Designing a minibinder for a DUF3037 domain-containing protein

The target is a DUF3037 domain-containing protein from Glaesserella parasuis.

Target sequence: MNEGLLYSFIRYRPYIETEEFANVGILICNPDKKELKYRLVEANNERVNHFFNKQKNFNIIRDVLNNELDYITHQSFDLKDNDEMIRFFYNYTDRKEGVIQYSSPRILVSDNSEMELDRLFSSYI

Starting binder sequence: DRRRRRRRVRFLIRILVFRFRLIFLTFRFEYNDNDDDDDDDERLRRILERAKAVFPKNVERFYEFVGDDYDDDDVGVVDAFFRAAVQ

Folding the sequences together gives this model.
């Protein structure tokens, strides 16, 4: 049984020069089901506000990001196989500019993306 | 199938639109925080120039993903999007 999930941390990095960031969510992929799920911190998150002085800016950025992630996670992916879904996930998370970045994808051995998303979010976000 | 390829390209373009909006807002917040000068047209122009300089690498990366499924008509659609975004 080849039940591997891919996941990435969603990172808010408002100051390009300092390399400081906060993990603000998880994006997780089940390539066999061609499925994406995500979870973000809520608006007005106190940890983000404590580390970065511009909570108004984060709330606006979060809202735009939430719309993007809602769109891609509700799509019916018209891909040939799970290899194309894996390539899409690596391509999508390979973002090197802007205040929203993603960690390099990591692999989990699991068949329950909903449970793993909740676990990862509780542990690291 | 040509229809499948068109759907993939359109999906990609919508993702690029979302990402461009995010990049534009990032730079707009940076400039608003640094200067309250009333030269708003010049400030907007600089923000757009920065976003346009950074954004084409995102487009190239997604073109690499679609590979041979991408054709010259798709380039025209993406180019039209960039032109509309600066209006």
């Amino acid at each position: 049984m080849n039940e591997g999930l891919l996941y990435s941390f969603i990172r808010y990095r408002p100051y390009i020069e300092t390399e400081e960031f906060a993990n603000v969510g998880i994006l997780i992929c089940n390539p066999d089901k061609k499925e994406l799920k995500y979870r973000l911190v809520e608006a007005n998150n106190e940890r983000v506000n404590h580390f970065f002085n511009k909570q108004k800016n984060f709330n606006i950025i979060r809202d735009v990001l939430n719309n993007e992630l809602d769109y891609i996670t509700h799509q019916s992916f018209d891909l040939k196989d799970n290899d194309e879904m894996i390539r899409f996930f690596y391509n999508y998370t390979d973002r090197k500019e802007g205040v929203i970045q993603y960690s390099s994808p990591r692999i989990l051995v699991s068949d329950n993306s909903e449970m793993e998303l909740d676990r990862l979010f509780s542990s690291y976000i | 199938d040509r229809r499948r390829r068109r759907r993939r390209v359109r999906f990609l373009i919508r993702i690029l639109v979302f990402r461009f909006r995010l990049i534009f807002l990032t730079f707009r917040f940076e400039y608003n925080d640094n200067d309250d000068d009333d030269d708003d047209d010049e400030r907007l122009r600089r923000i757009l120039e920065r976003a346009k300089a950074v954004f084409p690498k995102n487009v190239e990366r997604f073109y690499e993903f679609v590979g041979d499924d991408y054709d010259d008509d798709d380039v025209g659609v993406v180019d039209a999007f960039f032109r509309a975004a600066v209006q």

All structures and outcomes here are computed, with effects judged from interface scores and never measured by experiment.

What happens when the binder changes phenylalanine 18 to tryptophan, asparagine 58 to leucine and phenylalanine 65 to valine? The candidate is inferior by the score, so the starting design remains the template, the best design so far. Neither has a reliable placement on the target, so contacts cannot explain the difference.

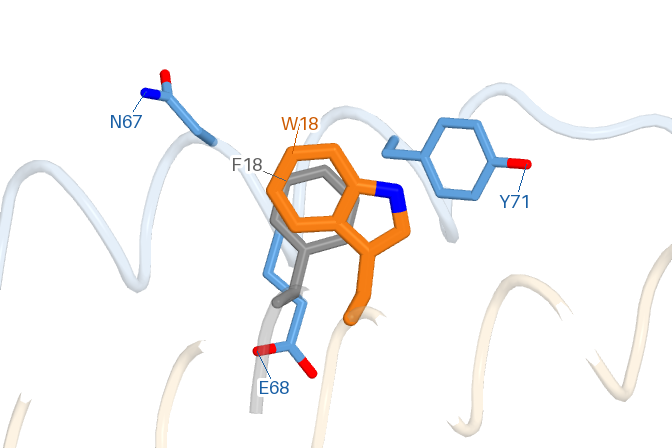
Phenylalanine 18 to tryptophan, with the old side chain gray, the new one orange and target Asn67, Glu68 and Tyr71 blue. The close-ups each come from a single predicted structure, whose polar contacts are dashed; only those that persist from model to model count as bonds in the text.

What about threonine 26 to tyrosine with arginine 61 to tyrosine? This pair is computed to be unfavorable and is dropped. With a new aromatic ring on each helix, the binder still has no dependable contacts to interpret.

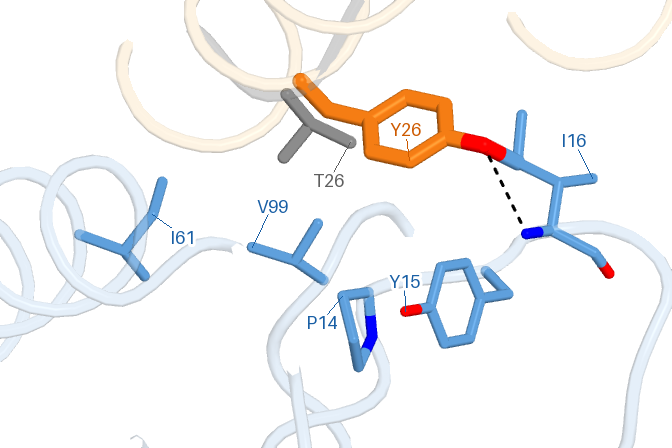
Threonine 26 to tyrosine, with target Tyr15, Ile61 and Val99.

How does the binder respond to isoleucine 15 to threonine and lysine 57 to arginine? It is superior by the score and becomes the template. A defined placement emerges, with binder Thr15 grazing target Ile72 and Phe88, and binder Arg57 just reaching the acidic target Glu97. Such light contacts do not reveal which mutation matters.

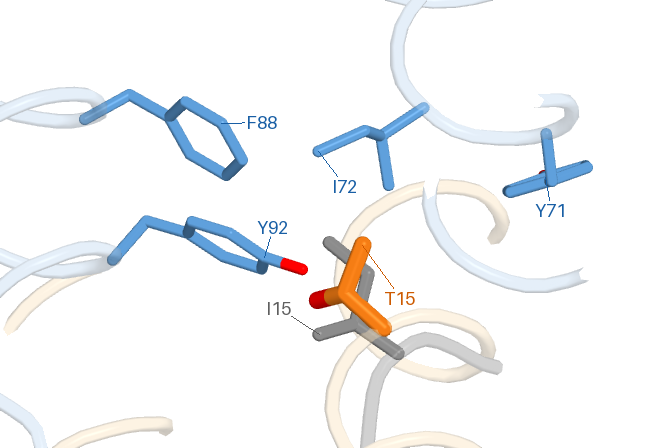
Isoleucine 15 to threonine, with target Ile72, Phe88 and Tyr92.

What follows from arginine 10 to asparagine and arginine 19 to glutamine? The result is computed to be strongly unfavorable, and the template stands. Binder Arg10 only brushes target Tyr71, whereas binder Arg19 hydrogen-bonds to the backbone of target Tyr92 and rests against target Arg95. The candidate loses its reliable placement. Position 19 seems to have more at stake, though the pair cannot establish that.

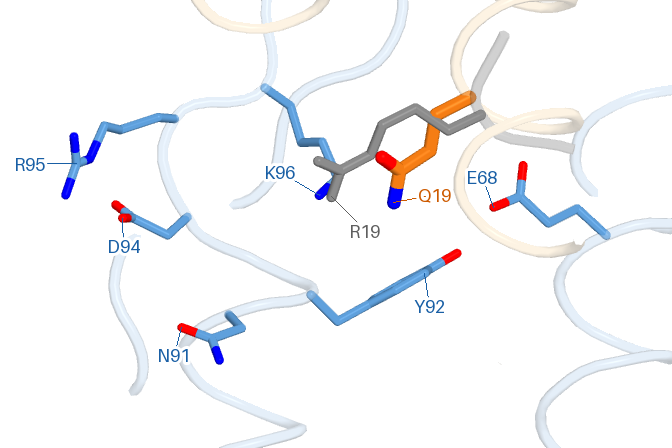
Arginine 19 to glutamine, with target Tyr92 and Arg95.

What does threonine 26 to serine do alone? It is computed to be favorable and is carried forward. The threonine lies against target Val99, while the serine touches target Gly98 as well and hydrogen-bonds to the Val99 backbone. Shedding a methyl group probably lets the hydroxyl approach this loop. Binder Leu22 also gains contact with target Ile61, although binder Phe11 leaves target Ser76.

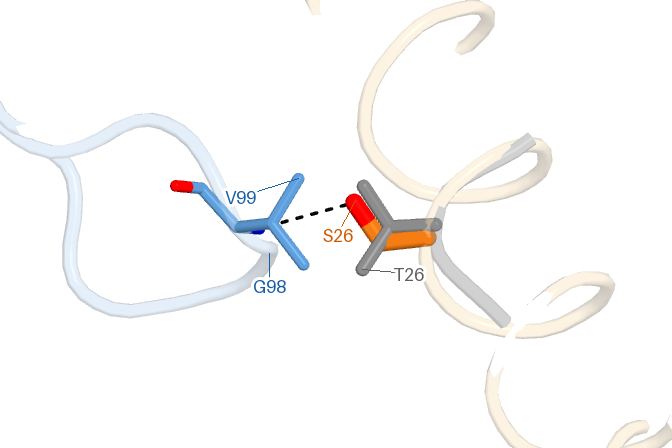
Threonine 26 to serine, with target Gly98 and Val99.

How do aspartate 33 to glutamate and aspartate 41 to glutamate fare? Superior by the score, this candidate is the new template. Binder residue 33, in a loop, trades a salt bridge with target Lys54 for a hydrogen bond to target Asn57, while residue 41 has no lasting target contact in either form. Binder Phe11 regains target Ser76 and binder Thr15 settles against target Ile72, so the benefit may lie in how the first helix sits.

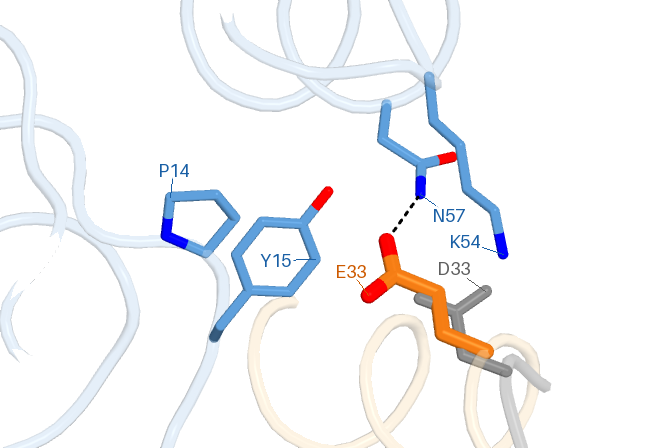
Aspartate 33 to glutamate, with target Lys54 and Asn57.

What does arginine 19 to glutamine do by itself? The candidate is far inferior by the score and is set aside. Binder Gln19 touches target Arg95 without the arginine's like charge, but the hydrogen bond to the target Tyr92 backbone is gone. Binder Phe11, Phe18 and Leu25 also lose target Ser76, Asn67 and Ile60, respectively. Giving up that bond with no polar interaction in return may unsettle the whole helix.

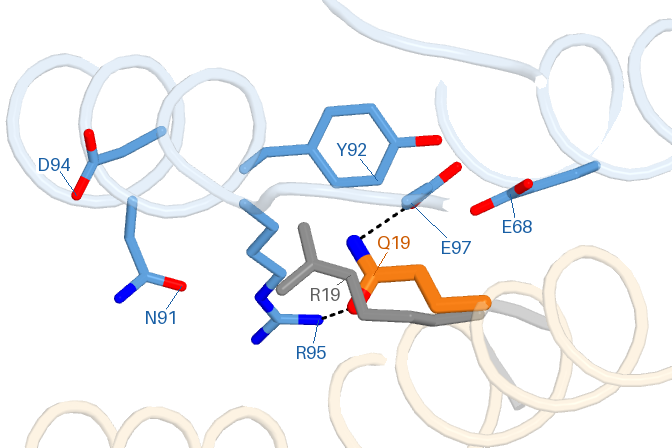
Arginine 19 to glutamine, with target Tyr92, Arg95 and Glu97.

What comes of arginine 8 to aspartate with serine 26 to leucine? The pair is computed to be highly unfavorable and is not kept. In the template, binder Arg8 forms a salt bridge with target Glu84, and binder Ser26 bonds to the target Val99 backbone. The candidate cannot be placed with confidence. Aspartate could repel Glu84, and leucine is bulky and lacks a hydroxyl, so either may be responsible.

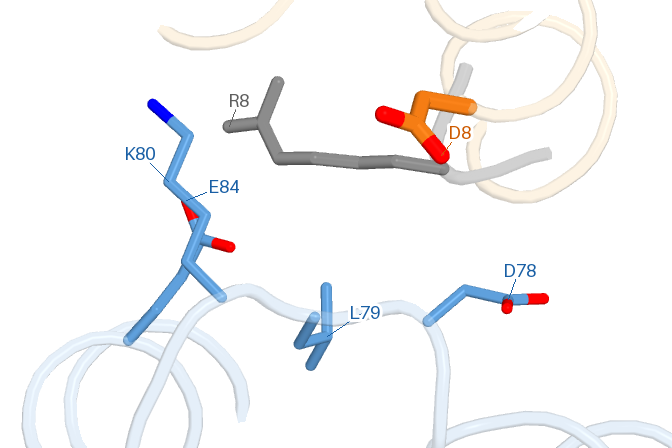
Arginine 8 to aspartate, overlaid on the template's pose, with target Lys80 and Glu84.

And arginine 19 to glutamine, combined with phenylalanine 29 to glutamine and glutamate 33 to asparagine? By the score this is far inferior, and the template is unchanged. Binder Phe29 ordinarily covers target Asn57, Ile60 and Ile61, while binder Arg19 and Glu33 each supply a hydrogen bond. No reliable placement survives. Glutamine is probably a poor partner for two isoleucines, but the mutation at 19 is already costly alone.

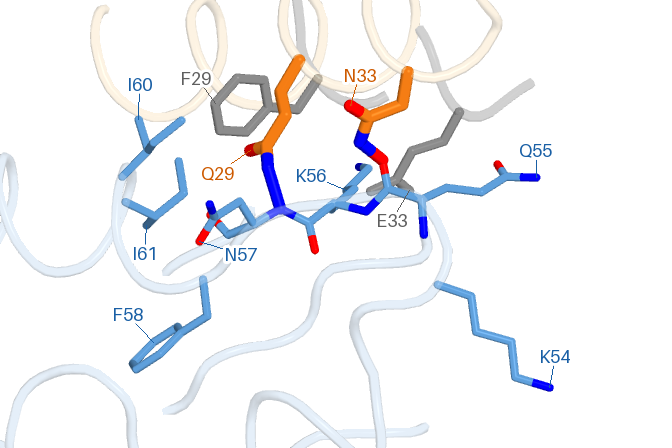
Phenylalanine 29 to glutamine and glutamate 33 to asparagine, with target Asn57, Ile60 and Ile61.

What is the effect of phenylalanine 18 to leucine? It is computed to be favorable and enters the template. The leucine keeps the ring's contacts with target Glu68 and Tyr71 and gives up target Asn67, while binder Leu22 now reaches target Leu65. A smaller hydrophobic side chain may let the two helices fit more closely.

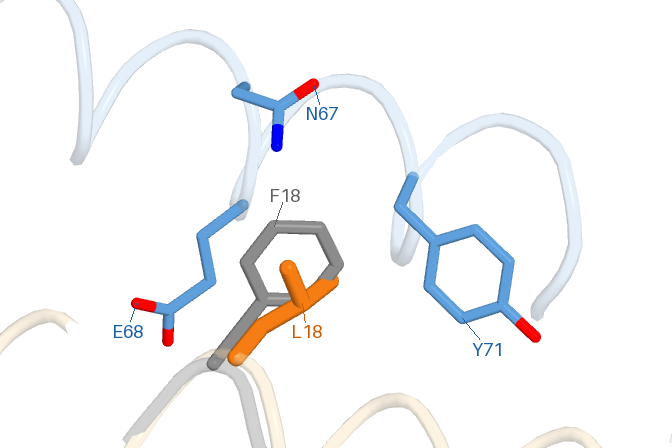
Phenylalanine 18 to leucine, with target Asn67, Glu68 and Tyr71.

Where do arginine 7 to threonine and leucine 12 to valine lead? They give a candidate far inferior by the score, and both are discarded. Binder Thr7 still touches target Asp78 but cannot make the arginine's salt bridge, and binder Val12 loses the leucine's contact with target Phe88. Binder Phe65 swaps target Asn91 for Leu79. A new salt bridge from binder Arg19 to target Glu68 apparently fails to offset the lost charge and reach.

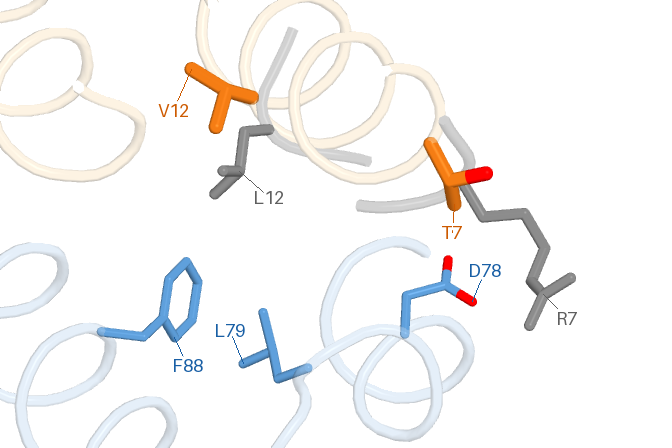
Arginine 7 to threonine and leucine 12 to valine, with target Asp78, Leu79 and Phe88.

How does glutamate 60 to arginine compare? It is about level by the score, so the template stays. Neither side chain holds a contact with the target, which may be why reversing the charge matters little. Elsewhere, contacts shuffle: for example, binder Arg4 gains target Asp78, and binder Phe11 exchanges target Ser76 and Leu79 for Phe77.

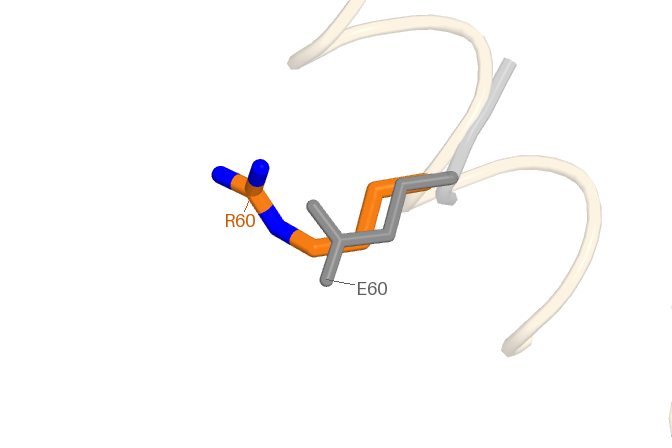
Glutamate 60 to arginine, with no target residue near enough to draw.

What about arginine 7 to glutamine with arginine 8 to phenylalanine? The combination is computed to be strongly unfavorable and is left behind. The two binder arginines form salt bridges with target Asp78 and Glu84, which neutral replacements cannot do, and the candidate's placement becomes uncertain. Charge pairing probably helps locate this end of the helix.

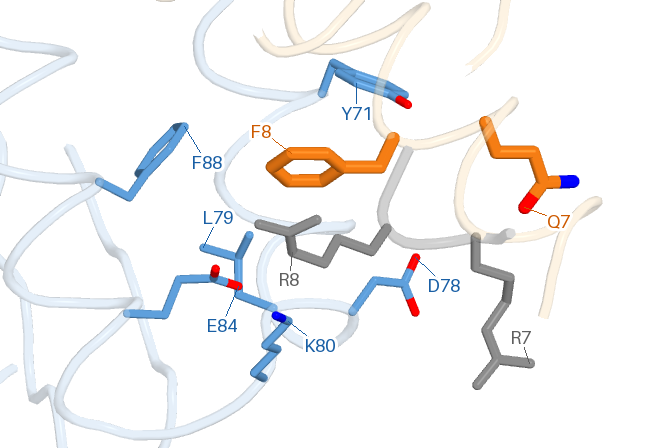
Arginine 7 to glutamine and arginine 8 to phenylalanine, overlaid on the template's pose, with target Asp78 and Glu84.

What results from phenylalanine 11 to tyrosine and phenylalanine 65 to proline? The candidate is far inferior by the score, so both phenylalanines stay. Binder Phe11 nestles among target Tyr71, Ile72, Gln75, Ser76, Leu79 and Phe88, and binder Phe65 lies against target Glu84, Arg87, Phe88 and Asn91. The mutated binder has no trustworthy placement. The added hydroxyl may be hard to bury, or proline may do harm by removing a ring and distorting the second helix.

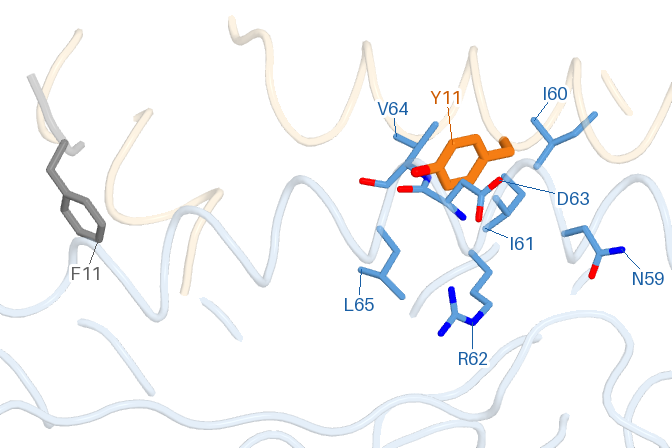
Phenylalanine 11 to tyrosine, overlaid on the template's pose, with target Ile60, Ile61, Val64 and Leu65.

How does arginine 14 to lysine turn out? It is computed to be roughly neutral, and the template keeps arginine. Both side chains lean on target Tyr71, suggesting that either long, basic residue serves.

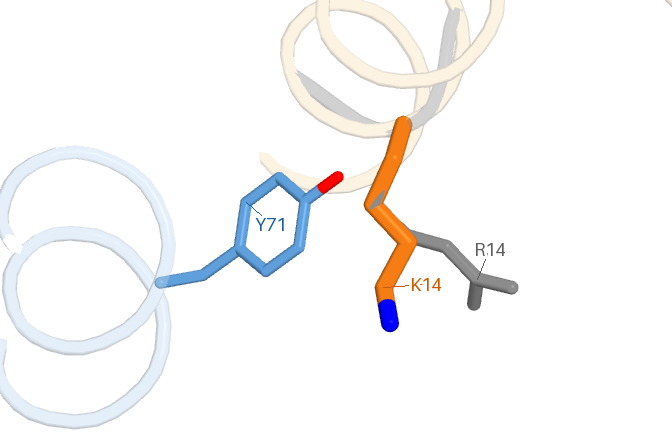
Arginine 14 to lysine, with target Tyr71.

And arginine 10 to lysine? The score is essentially unchanged, and the mutation is not adopted. Either residue merely skims target Tyr71, as expected at the rim of an interface.

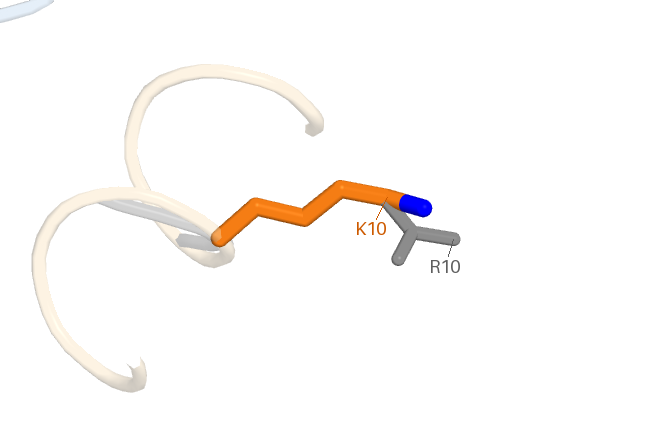
Arginine 10 to lysine, with no target residue near enough to draw.

What happens with arginine 19 to glutamine, isoleucine 23 to glutamate and aspartate 40 to glutamate together? The candidate is superior by the score, and all three are kept. Binder Gln19 loses the hydrogen bond to target Tyr92 but still touches it and target Arg95, and its backbone now bonds to Arg95. Binder Glu23 retains the isoleucine's contact with target Glu97 and adds a salt bridge to Arg95. Binder residue 40 has no lasting contact before or after. Binder Phe27 also gains target Glu97 and Gly98, and binder Arg50 pairs with Glu97. Since Gln19 alone is costly on an earlier template, context matters: plausibly it removes a positive charge beside Arg95 while Glu23 supplies a replacement polar anchor, though no candidate isolates this.

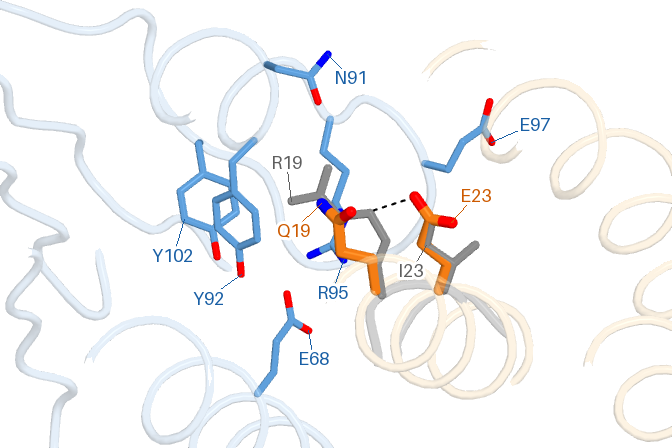
Arginine 19 to glutamine and isoleucine 23 to glutamate, with target Tyr92, Arg95 and Glu97.

This last candidate is the best overall, far superior to the start by the score and with a confidently predicted interface. It carries Thr15, Leu18, Gln19, Glu23, Ser26, Glu33, Glu40, Glu41 and Arg57.

Final binder sequence: DRRRRRRRVRFLIRTLVLQFRLEFLSFRFEYNENDDDDDEEERLRRILERAKAVFPRNVERFYEFVGDDYDDDDVGVVDAFFRAAVQ

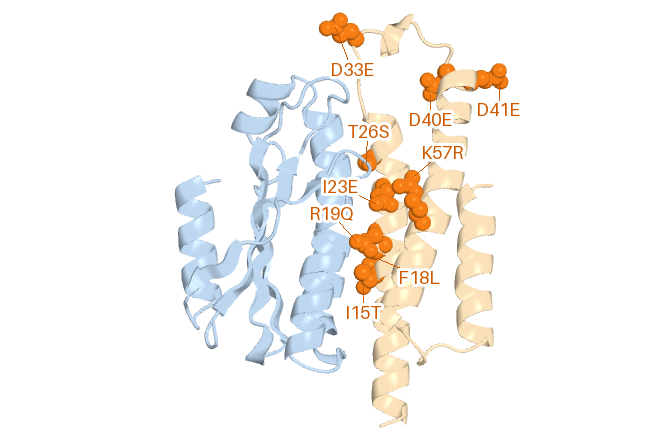
The final complex, with the target pale blue, the binder pale orange and side chains that differ from the start as orange spheres.

The predictions favor a binder whose first helix lays a largely hydrophobic stripe along the target. Binder Phe11, Leu12 and Thr15 gather around target Phe88, joined by Phe65 from the second helix, while binder Leu22, Leu25 and Phe29 cover the patch around target Ile61. Between them, at binder position 18, leucine is preferred to phenylalanine.

Around that stripe, the predictions favor matched polar partners: binder arginines at 7 and 8 for target Asp78 and Glu84, arginines at 50 and 57 for target Glu97, and a small serine at 26 for the target Val99 backbone. Near target Tyr92 and Arg95, they favor binder Arg19 or, better, the combination that includes Gln19 and Glu23. Binder positions 10 and 14 accept lysine, and 60 accepts arginine.

The clearest thing to avoid is glutamine at binder position 19 with nothing to compensate. Judging from combined mutations only, the predictions also disfavor removing the positive charges at 7 and 8, shortening Leu12, placing bulk at 26, making Phe11 or Phe29 more polar, and putting proline at 65.